# A nanobody against a DUF4376 protein from Paracoccaceae

A glutamine projects from a helix of this target, the DUF4376 domain-containing protein from Paracoccaceae, making a polar landmark in a site rich in alanine and other nonpolar residues. The binder is a nanobody. All structures and outcomes described here are computed predictions, and none comes from an experiment.

Target sequence, possibly one domain of the protein: MSKTGRPGRRDEVDEERDRRITAGFTFQGHVFDCDAASRQNISGAATLAIGAMASGALAGDLRWHGAADDFAWLSQNNAAVPMDSQTVFAFGAAAAEHVRLHVFAARVVKDMALIPNDYQDDSYWPS

Starting nanobody: EVQLVESGGGLVQAGGSLRLSCVASGIQAHTVTQAWYRQPPGNERDWVATIFQMTLANADSVKGRFTVSRDNAKNTLYLQMNSLEPEDTATYYCWDDFEQIWGQGTLVTVSS

Co-folded model of the target and the binder:
């Protein structure tokens, strides 16, 4: 049985996946960065938010992180988006889901009998 | 205007089970963060569980015993409570993080 995909094309699909992941994701009407550093920072914040909830932080509290200022995250357009601990939990889940959906979309394309020349078309990818 | 109404509370013997419901009026069923909190008599309101899409988190004290879930078609948040202990006695509140509102609460009493 001959292989119908080509090694260079599978790498190109992975590159398209990564380009789309790092372009950012939408959460609550804002677009946020999703490069590797951003994902590490978001994961850390989500971990701290869960810890804060477990330690008595109430939903709606914007100072769950223990500082004098309201907790906020900067969108790609530099809007400061306030986030309580429940929102930060959801934000971390949304970032992870953005990555997950792109990883599986790339897998579907790479498993086709012939990887289509138009693999970059939006129809293959999560919005 | 959105309102949250909890139901399903009551008196139950230790080891028993209850399922709490939280029905939201006027909320669109999609990517909404919702949570359960509980307030034991004379104590602070404590976090129990949170759900956003398919992602869940639970307080250590309820892990393995309580399960949060959501039926988007019914716009309803659930808390399935199993292996109930007297320490689970509390008023249980639901929270909608998008609307930033609490429900009125439903009382759960676990007798020994």
């Amino acid at each position: 049985m001959s292989k119908t995909g080509r090694p260079g094309r599978r790498d190109e699909v992975d590159e398209e996946r990564d380009r789309r992941i790092t372009a950012g994701f939408t959460f609550q009407g804002h677009v946020f960065d999703c490069d590797a550093a951003s994902r590490q920072n978001i994961s850390g914040a989500a971990t701290l938010a869960i810890g804060a909830m477990a330690s008595g932080a109430l939903a709606g509290d914007l100072r769950w992180h223990g500082a004098a200022d309201d907790f906020a995250w900067l969108s790609q357009n530099n809007a400061a988006v306030p986030m309580d601990s429940q929102t930060v939990f959801a934000f971390g889940a949304a970032a992870a889901e953005h990555v997950r959906l792109h990883v599986f979309a790339a897998r579907v394309v790479k498993d086709m009998a012939l990887i289509p020349n138009d693999y970059q078309d939006d129809s293959y990818w999560p919005s | 205007e959105v309102q949250l109404v909890e139901s399903g509370g009551g008196l139950v013997q230790a080891g028993g089970s209850l399922r709490l419901s939280c029905v939201a009026s006027g909320i669109q069923a999609h990517t909404v963060t919702q949570a359960w909190y509980r307030q034991p008599p004379g104590n602070e309101r404590d976090w129990v569980a949170t759900i956003f899409q398919m992602t869940l988190a639970n307080a250590d004290s309820v892990k393995g015993r309580f399960t949060v879930s959501r039926d988007n078609a019914k716009n309803t948040l659930y808390l399935q409570m199993n292996s109930l202990e007297p320490e689970d006695t509390a008023t249980y509140y639901c929270w909608d993080d998008f609307e930033q509102i609490w429900g009125q609460g439903t009382l759960v009493t676990v007798s020994s």

Numbering runs sequentially along each chain and follows no antibody scheme. That glutamine, target Q86, accepts or donates hydrogen bonds with the binder's Y37 and T50. The binder's CDR2 lies along the same helix, CDR3 reaches target D84 and T87, and framework residues cover target M53, A54, L58 and A59.

Mutations are always in the binder. Each design is built on and compared with the incumbent, the best design so far, which is initially the starting nanobody.

## CDR2 and the helical face

What does M54S+L56T do, given that M54 has no steady contact and L56 only grazes target F89? The pair is expected to enhance affinity, and this design becomes the incumbent. S54 stays clear of the target, and T56 grazes F89 as the leucine did. The contacts do not explain the gain, though small polar side chains may suit these peripheral loop positions.

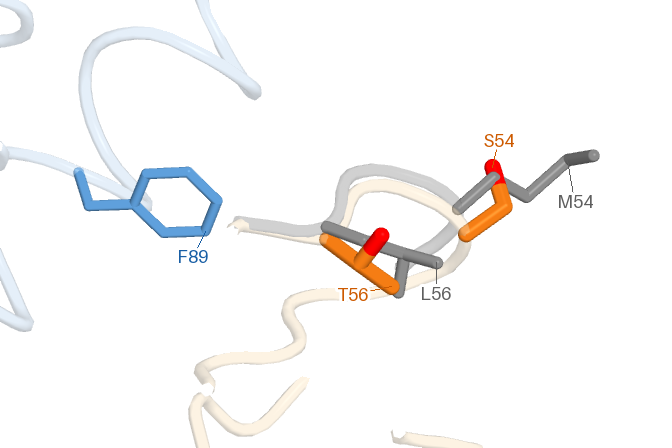
M54S+L56T near target F89, with old side chains in gray, new ones in orange and target residues in blue. In every panel, a dashed line is a polar contact in that particular model; the text follows the consensus of the predictions, so the two can differ.

T55 rests on target F89 and A93, while Q100 now only brushes target G60 and D84. How does T55A+Q100A fare? It is expected to reduce affinity sharply, so the incumbent stays. A55 keeps F89 but loses A93, and A100 has no steady partner. Binder F52 also loses A93, W95 trades target G60 for Q86, and D97 is no longer near the like charge of target D84. Shortening both side chains probably loosens the fit.

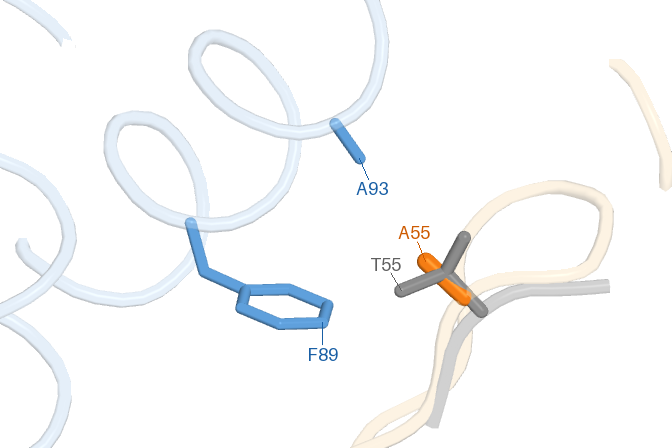
T55A with target F89 and A93.

F52 lies against target F27, A90, A93 and A94, beside T55 on F89 and A93. What follows from F52S+T55R? A large reduction in affinity is expected, and the design is dropped. No reliable binding pose emerges. Serine would leave a nonpolar patch uncovered and arginine would bring a long, charged chain to it, and either could be responsible.

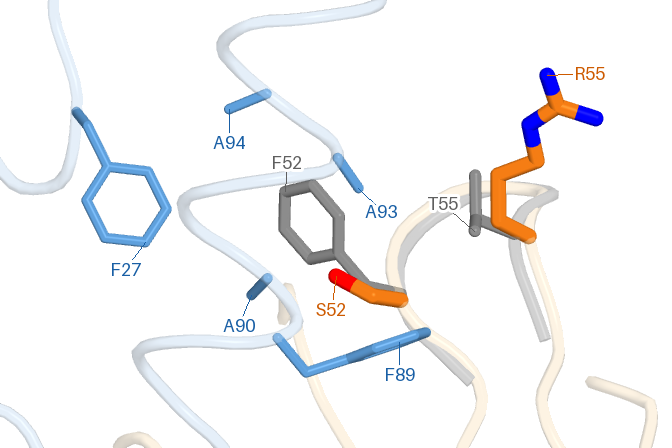
F52S+T55R, overlaid on the earlier pose, with target F27, F89, A90, A93 and A94.

What about T50V+T56L, where T50 hydrogen-bonds to target Q86 and touches F89, and T56 grazes F89? This design is expected to reduce affinity greatly and is set aside. The prediction cannot place it with confidence. Valine has threonine's shape without its hydroxyl, and L56 was present in the starting complex, so the missing hydrogen bond is the likelier cause, though it is not tested alone.

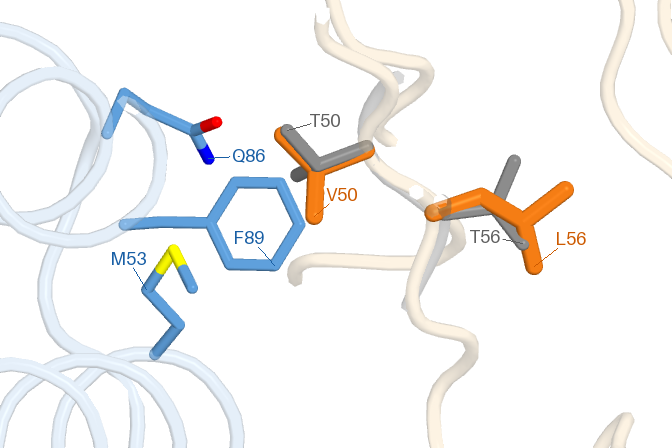
T50V+T56L, overlaid on the earlier pose, with target M53, Q86 and F89.

## CDR1 and CDR3 around target Q86

T33 contacts target Q86 and A90. D97 touches Q86 and hydrogen-bonds to the side chain and backbone of target T87, close to the like charge of D84. What is the effect of T33D+D97G? Expected affinity falls steeply, leaving the incumbent in place. The pose becomes uncertain. Glycine relieves the charge repulsion but gives up the side chain that bonds to T87, while D33 would put a new charge against nonpolar A90.

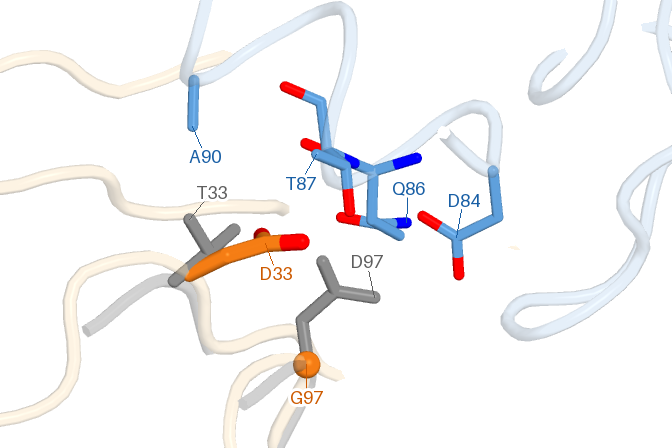
T33D+D97G, overlaid on the earlier pose, with target D84, Q86, T87 and A90.

How does W95H+Q100S compare, with W95 covering target A59 and G60, and Q100 brushing G60 and D84? It is expected to reduce affinity severely and is not kept. No dependable complex is predicted. Alanine and glycine leave the target's backbone accessible to a broad, flat ring, and histidine may cover too little of it. The shorter S100 could also contribute.

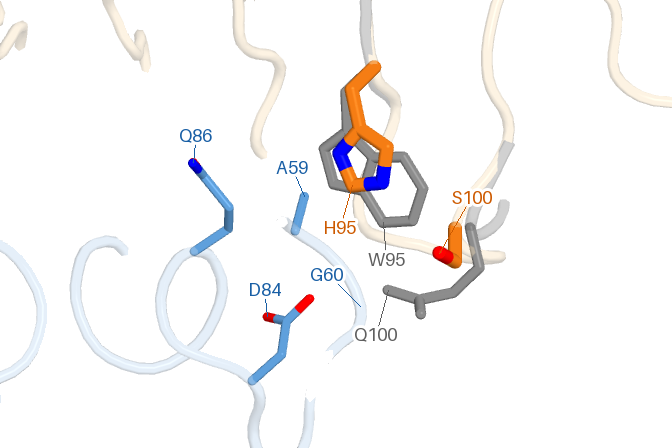
W95H+Q100S, overlaid on the earlier pose, with target A59, G60, D84 and Q86.

D97Y+Q100N replaces the aspartate bonded to target T87 and the glutamine near target D84. What happens? Affinity is expected to drop far below the incumbent's, and the design is discarded. Its placement on the target is unreliable. Tyrosine is probably too bulky to reproduce aspartate's short hydrogen bonds, and asparagine has less reach than glutamine.

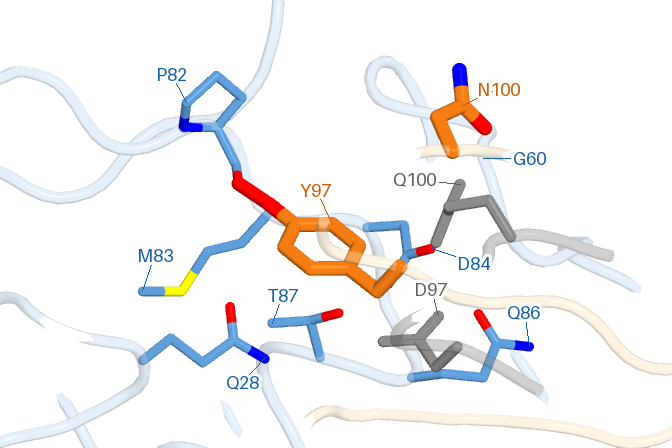
D97Y+Q100N with target residues including G60, D84, Q86 and T87.

## The aromatic contacts and their neighbors

What comes of F52I+T56S, which changes the ring on target F27, A90, A93 and A94 and the threonine grazing target F89? The mutations are expected to reduce affinity substantially, and neither is retained. There is no trustworthy pose. Isoleucine is still hydrophobic, so position 52 may need a ring's flat shape as well, although T56S cannot be excluded as a cause.

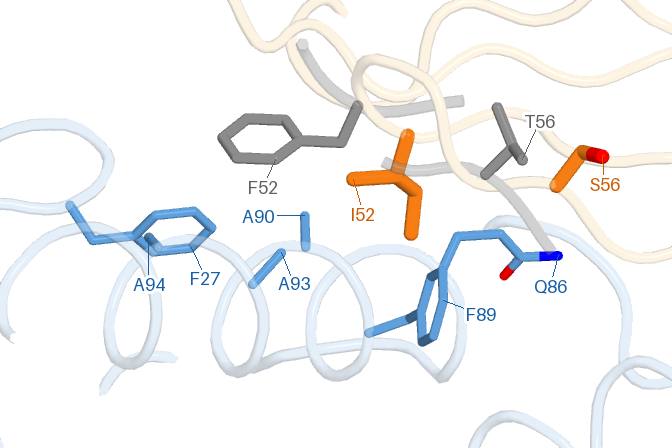
F52I+T56S with target residues including F27, F89, A90, A93 and A94.

A35 makes faint contact with target Q86, and W95 lies over target A59 and G60. Where does A35G+W95Y stand? Far behind the incumbent, which remains: the pair is expected to reduce affinity greatly. The binder finds no well-defined position. Tyrosine, like histidine, offers less ring surface than tryptophan, and glycine may loosen the strand that carries position 35.

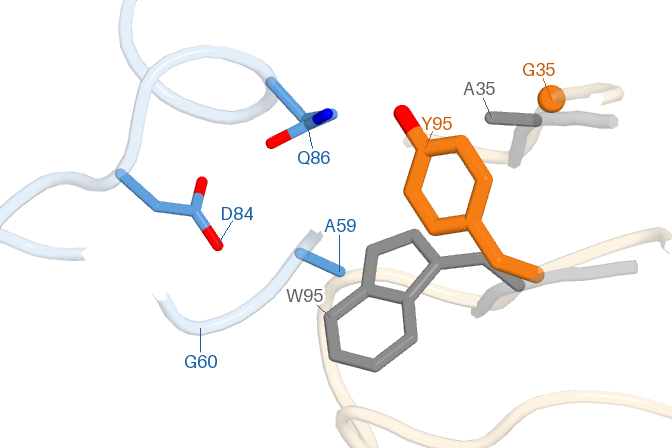
A35G+W95Y with target A59, G60, D84 and Q86.

And A35L+T56S, at two positions that only skim the target, at Q86 and F89 respectively? A steep reduction in affinity is expected, so the incumbent holds. The pose is again in doubt. Leucine may crowd the space around Q86, which together with the glycine result would suggest a close fit for alanine. However, T56S appears in both this design and the one with F52I, and could matter in each.

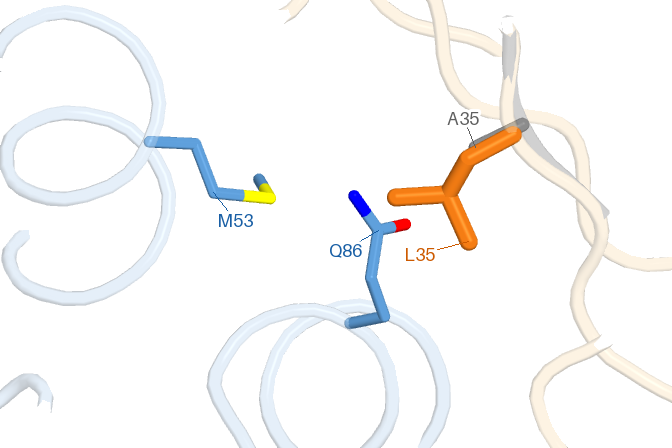
A35L, overlaid on the earlier pose, with target M53 and Q86.

## The residues around target F89

Binder T55 and A57 both sit against target F89, with T55 also reaching A93. What does T55M+A57M bring? It is expected to reduce affinity by a wide margin and goes no further. The prediction settles on no convincing arrangement. Methionine suits nonpolar surfaces in general, but two long chains may not fit where short ones already meet the helix.

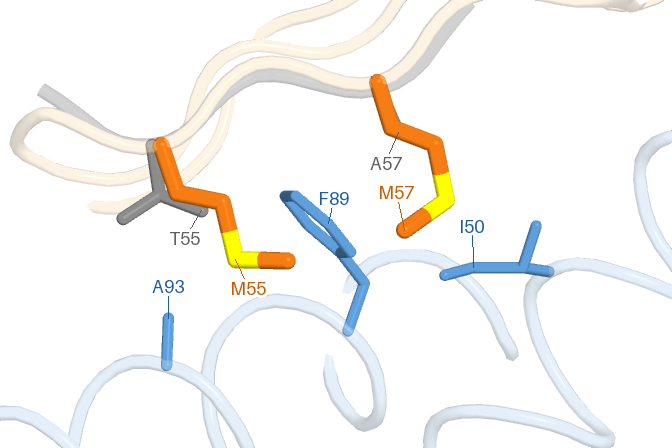
T55M+A57M, overlaid on the earlier pose, with target I50, F89 and A93.

T50 bonds to target Q86 and touches F89, which T56 grazes. How does T50N+T56V turn out? Much lower affinity is expected, and the incumbent is unchanged. No credible pose is found. Asparagine can form hydrogen bonds, but its geometry differs and it lacks threonine's methyl group, so polarity alone may not suffice. The share due to V56 is unknown.

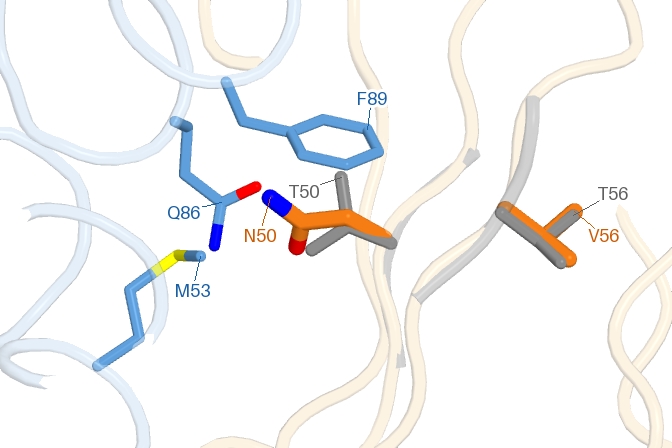
T50N+T56V, overlaid on the earlier pose, with target M53, Q86 and F89.

Binder A57 touches target F89, while F98 has no steady partner. What is the result of A57V+F98D? This design is expected to enhance affinity and takes over as incumbent. V57 keeps F89 and also reaches target I50, while D98 lightly touches target Q28. Valine plausibly fills a small nonpolar gap without methionine's length, and aspartate replaces a ring that made no lasting contact. Either mutation, or both, could supply the gain.

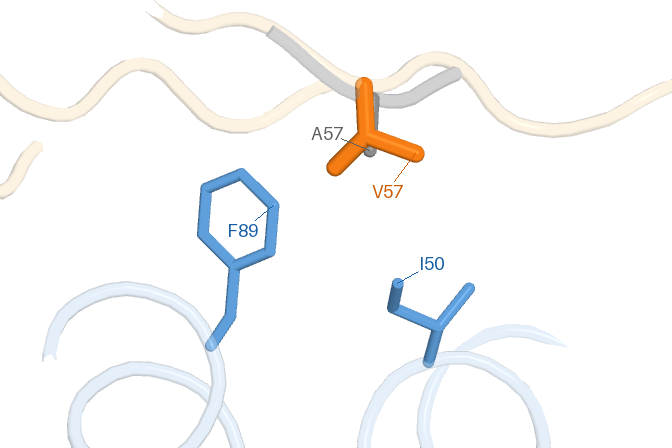
A57V with target I50 and F89.

## Across the three loops

What changes with T33I+N58Y, given that T33 meets target Q86 and A90 and binder N58 has no steady contact? Affinity is expected to stay about the same, so the incumbent is kept. I33 touches the same residues, and Y58 remains off the target. Binder D97 loses its bond to the backbone of target T87, and Q100 loses a bond it makes to target D84 in the incumbent. Position 33 seems to serve mainly for packing and to need no hydroxyl.

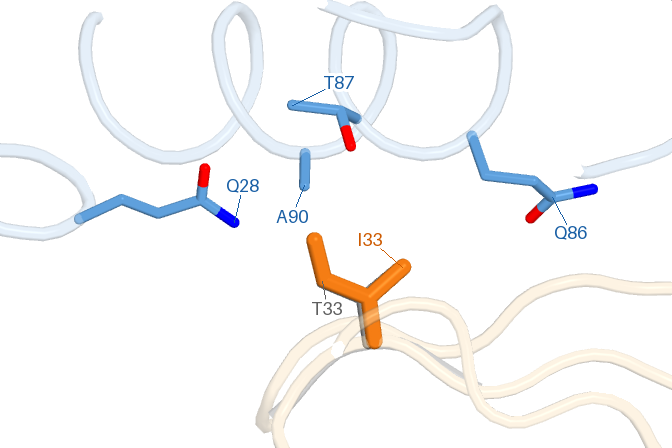
T33I with target Q28, Q86, T87 and A90.

Binder Q28 makes no steady contact, whereas F52 covers target F27, A90, A93 and A94. What does Q28S+F52Y do? Expected affinity is essentially unchanged, and the design is not adopted. S28 stays away from the target, and Y52 preserves the phenylalanine's contacts. Tyrosine retains the flat ring that serine and isoleucine lack, which probably explains why it fits.

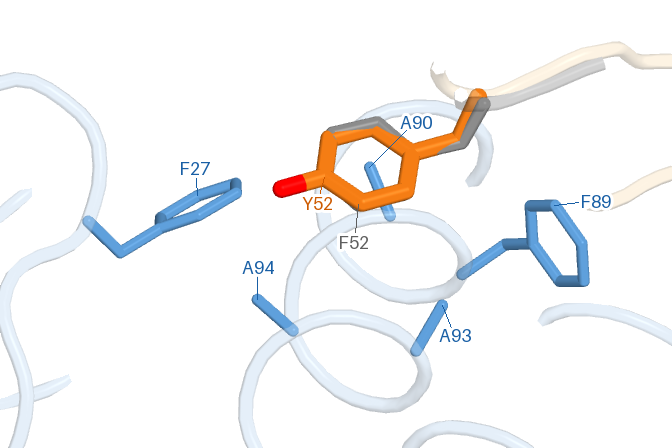
F52Y with target F27, F89, A90, A93 and A94.

How about T50I+V57T, where T50 bonds to target Q86 and touches F89, and V57 rests on target I50 and F89? The pair is expected to reduce affinity heavily and is left behind. The complex can no longer be predicted with confidence. Isoleucine, like valine, removes the hydroxyl facing Q86, while threonine at position 57 brings one into a nonpolar contact. Both changes plausibly mismatch their surroundings.

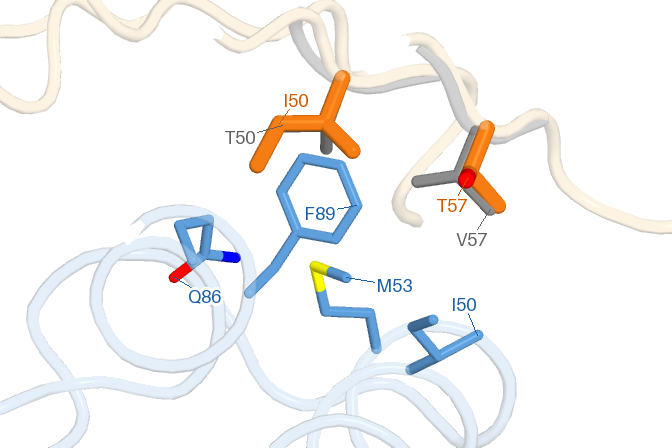
T50I+V57T with target I50, M53, Q86 and F89.

Q34 has no steady contact, and F52 spans target F27, A90, A93 and A94. How does Q34L+F52Y compare? Little change in affinity is expected, and the incumbent stands. L34 gains no partner, and Y52 again covers the whole patch. Binder T33 loses target Q86, while Y37 loses target L58 and its bond to the backbone of A59. The contacts do not explain why these losses cost so little.

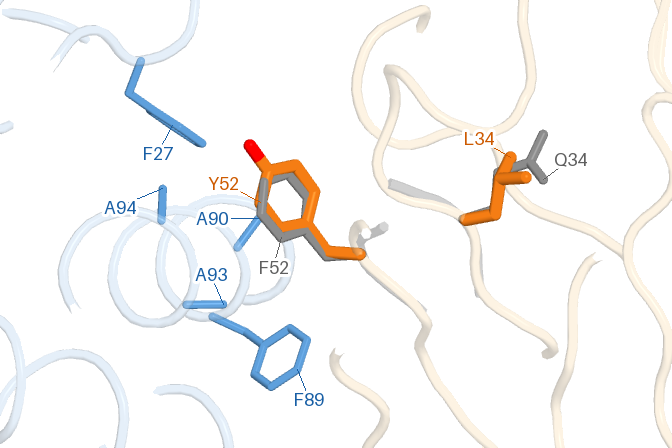
Q34L+F52Y with target F27, F89, A90, A93 and A94.

What follows T55Q+D97Y, with T55 on target F89 and A93, and D97 touching target Q86 and bonded to T87? It is expected to reduce affinity drastically and is not carried forward. No reliable pose remains. As with the other replacements at position 97, losing aspartate's bonds to T87 may outweigh any relief of repulsion from target D84. Glutamine may also be too long and polar for position 55.

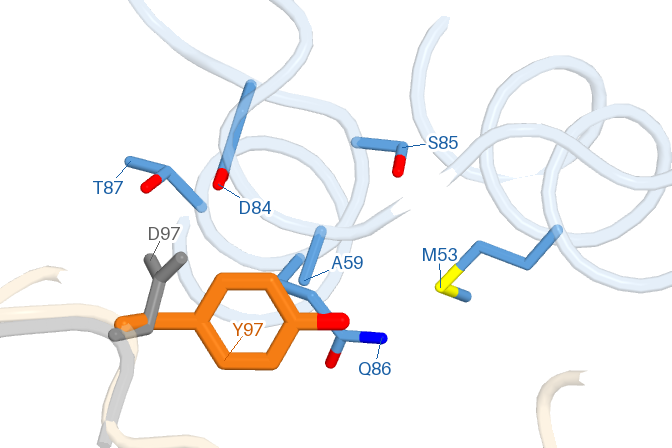
D97Y, overlaid on the earlier pose, with target residues including D84, Q86 and T87.

F52 lies on target F27, A90, A93 and A94, and T55 on F89 and A93. What is the outcome of F52I+T55R? A large loss of affinity is expected, and the incumbent stays. The binder's position is uncertain. Each mutation has appeared in another poorly ranked design, never alone, so the lost ring, the added charge or both may be the cause.

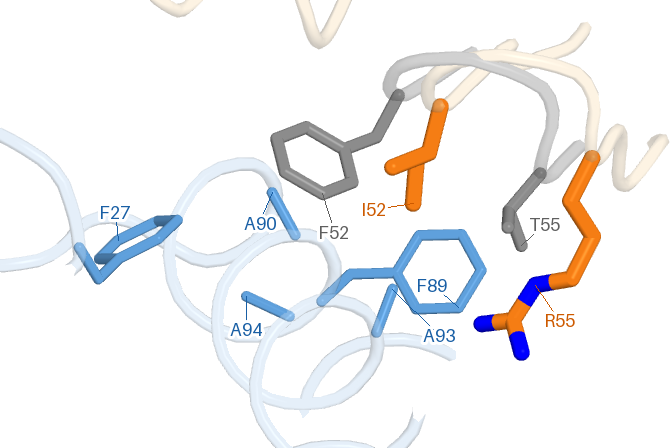
F52I+T55R with target F27, F89, A90, A93 and A94.

## What the target wants from a binder

The best design overall carries M54S+L56T+A57V+F98D. These mutations are expected to enhance affinity greatly over the starting nanobody, and the interface is predicted with confidence.

Its sequence: EVQLVESGGGLVQAGGSLRLSCVASGIQAHTVTQAWYRQPPGNERDWVATIFQSTTVNADSVKGRFTVSRDNAKNTLYLQMNSLEPEDTATYYCWDDDEQIWGQGTLVTVSS

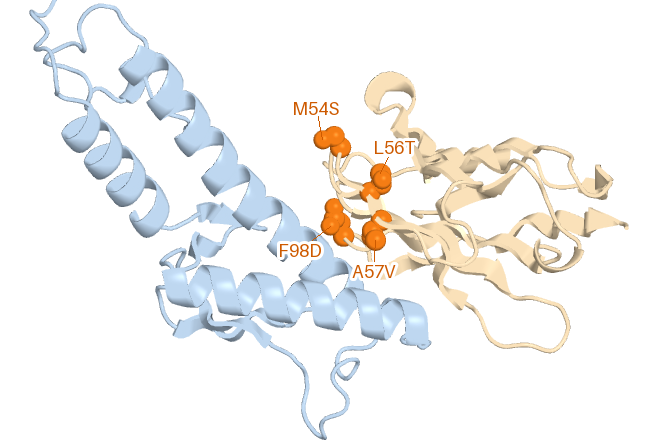
The whole final complex, with the target in pale blue, the binder in pale orange and side chains that differ from the start as orange spheres.

Because mutations came in pairs, preferences at single positions are inferences. Along the helix, the predictions favor a flat ring, phenylalanine or tyrosine, at binder position 52 over target F27, A90, A93 and A94. They favor compact side chains around target F89: threonine at 55, and valine at 57, which also reaches target I50.

At the polar center, they favor binder T50 to bond with target Q86, alanine at 35, and D97 to bond with target T87 despite the nearby D84. Binder Q100 can bond to D84, though that bond appears dispensable, and position 33 accepts threonine or isoleucine. Tryptophan is preferred at 95, over target A59 and G60. Binder Y37, R45, W47 and W102 complete the interface but are never mutated. At the edge, the best design has small polar residues at 54, 56 and 98.

The predictions argue against removing the ring at 52, shrinking W95, replacing T50 or D97, and putting long or charged side chains against the nonpolar face of the helix.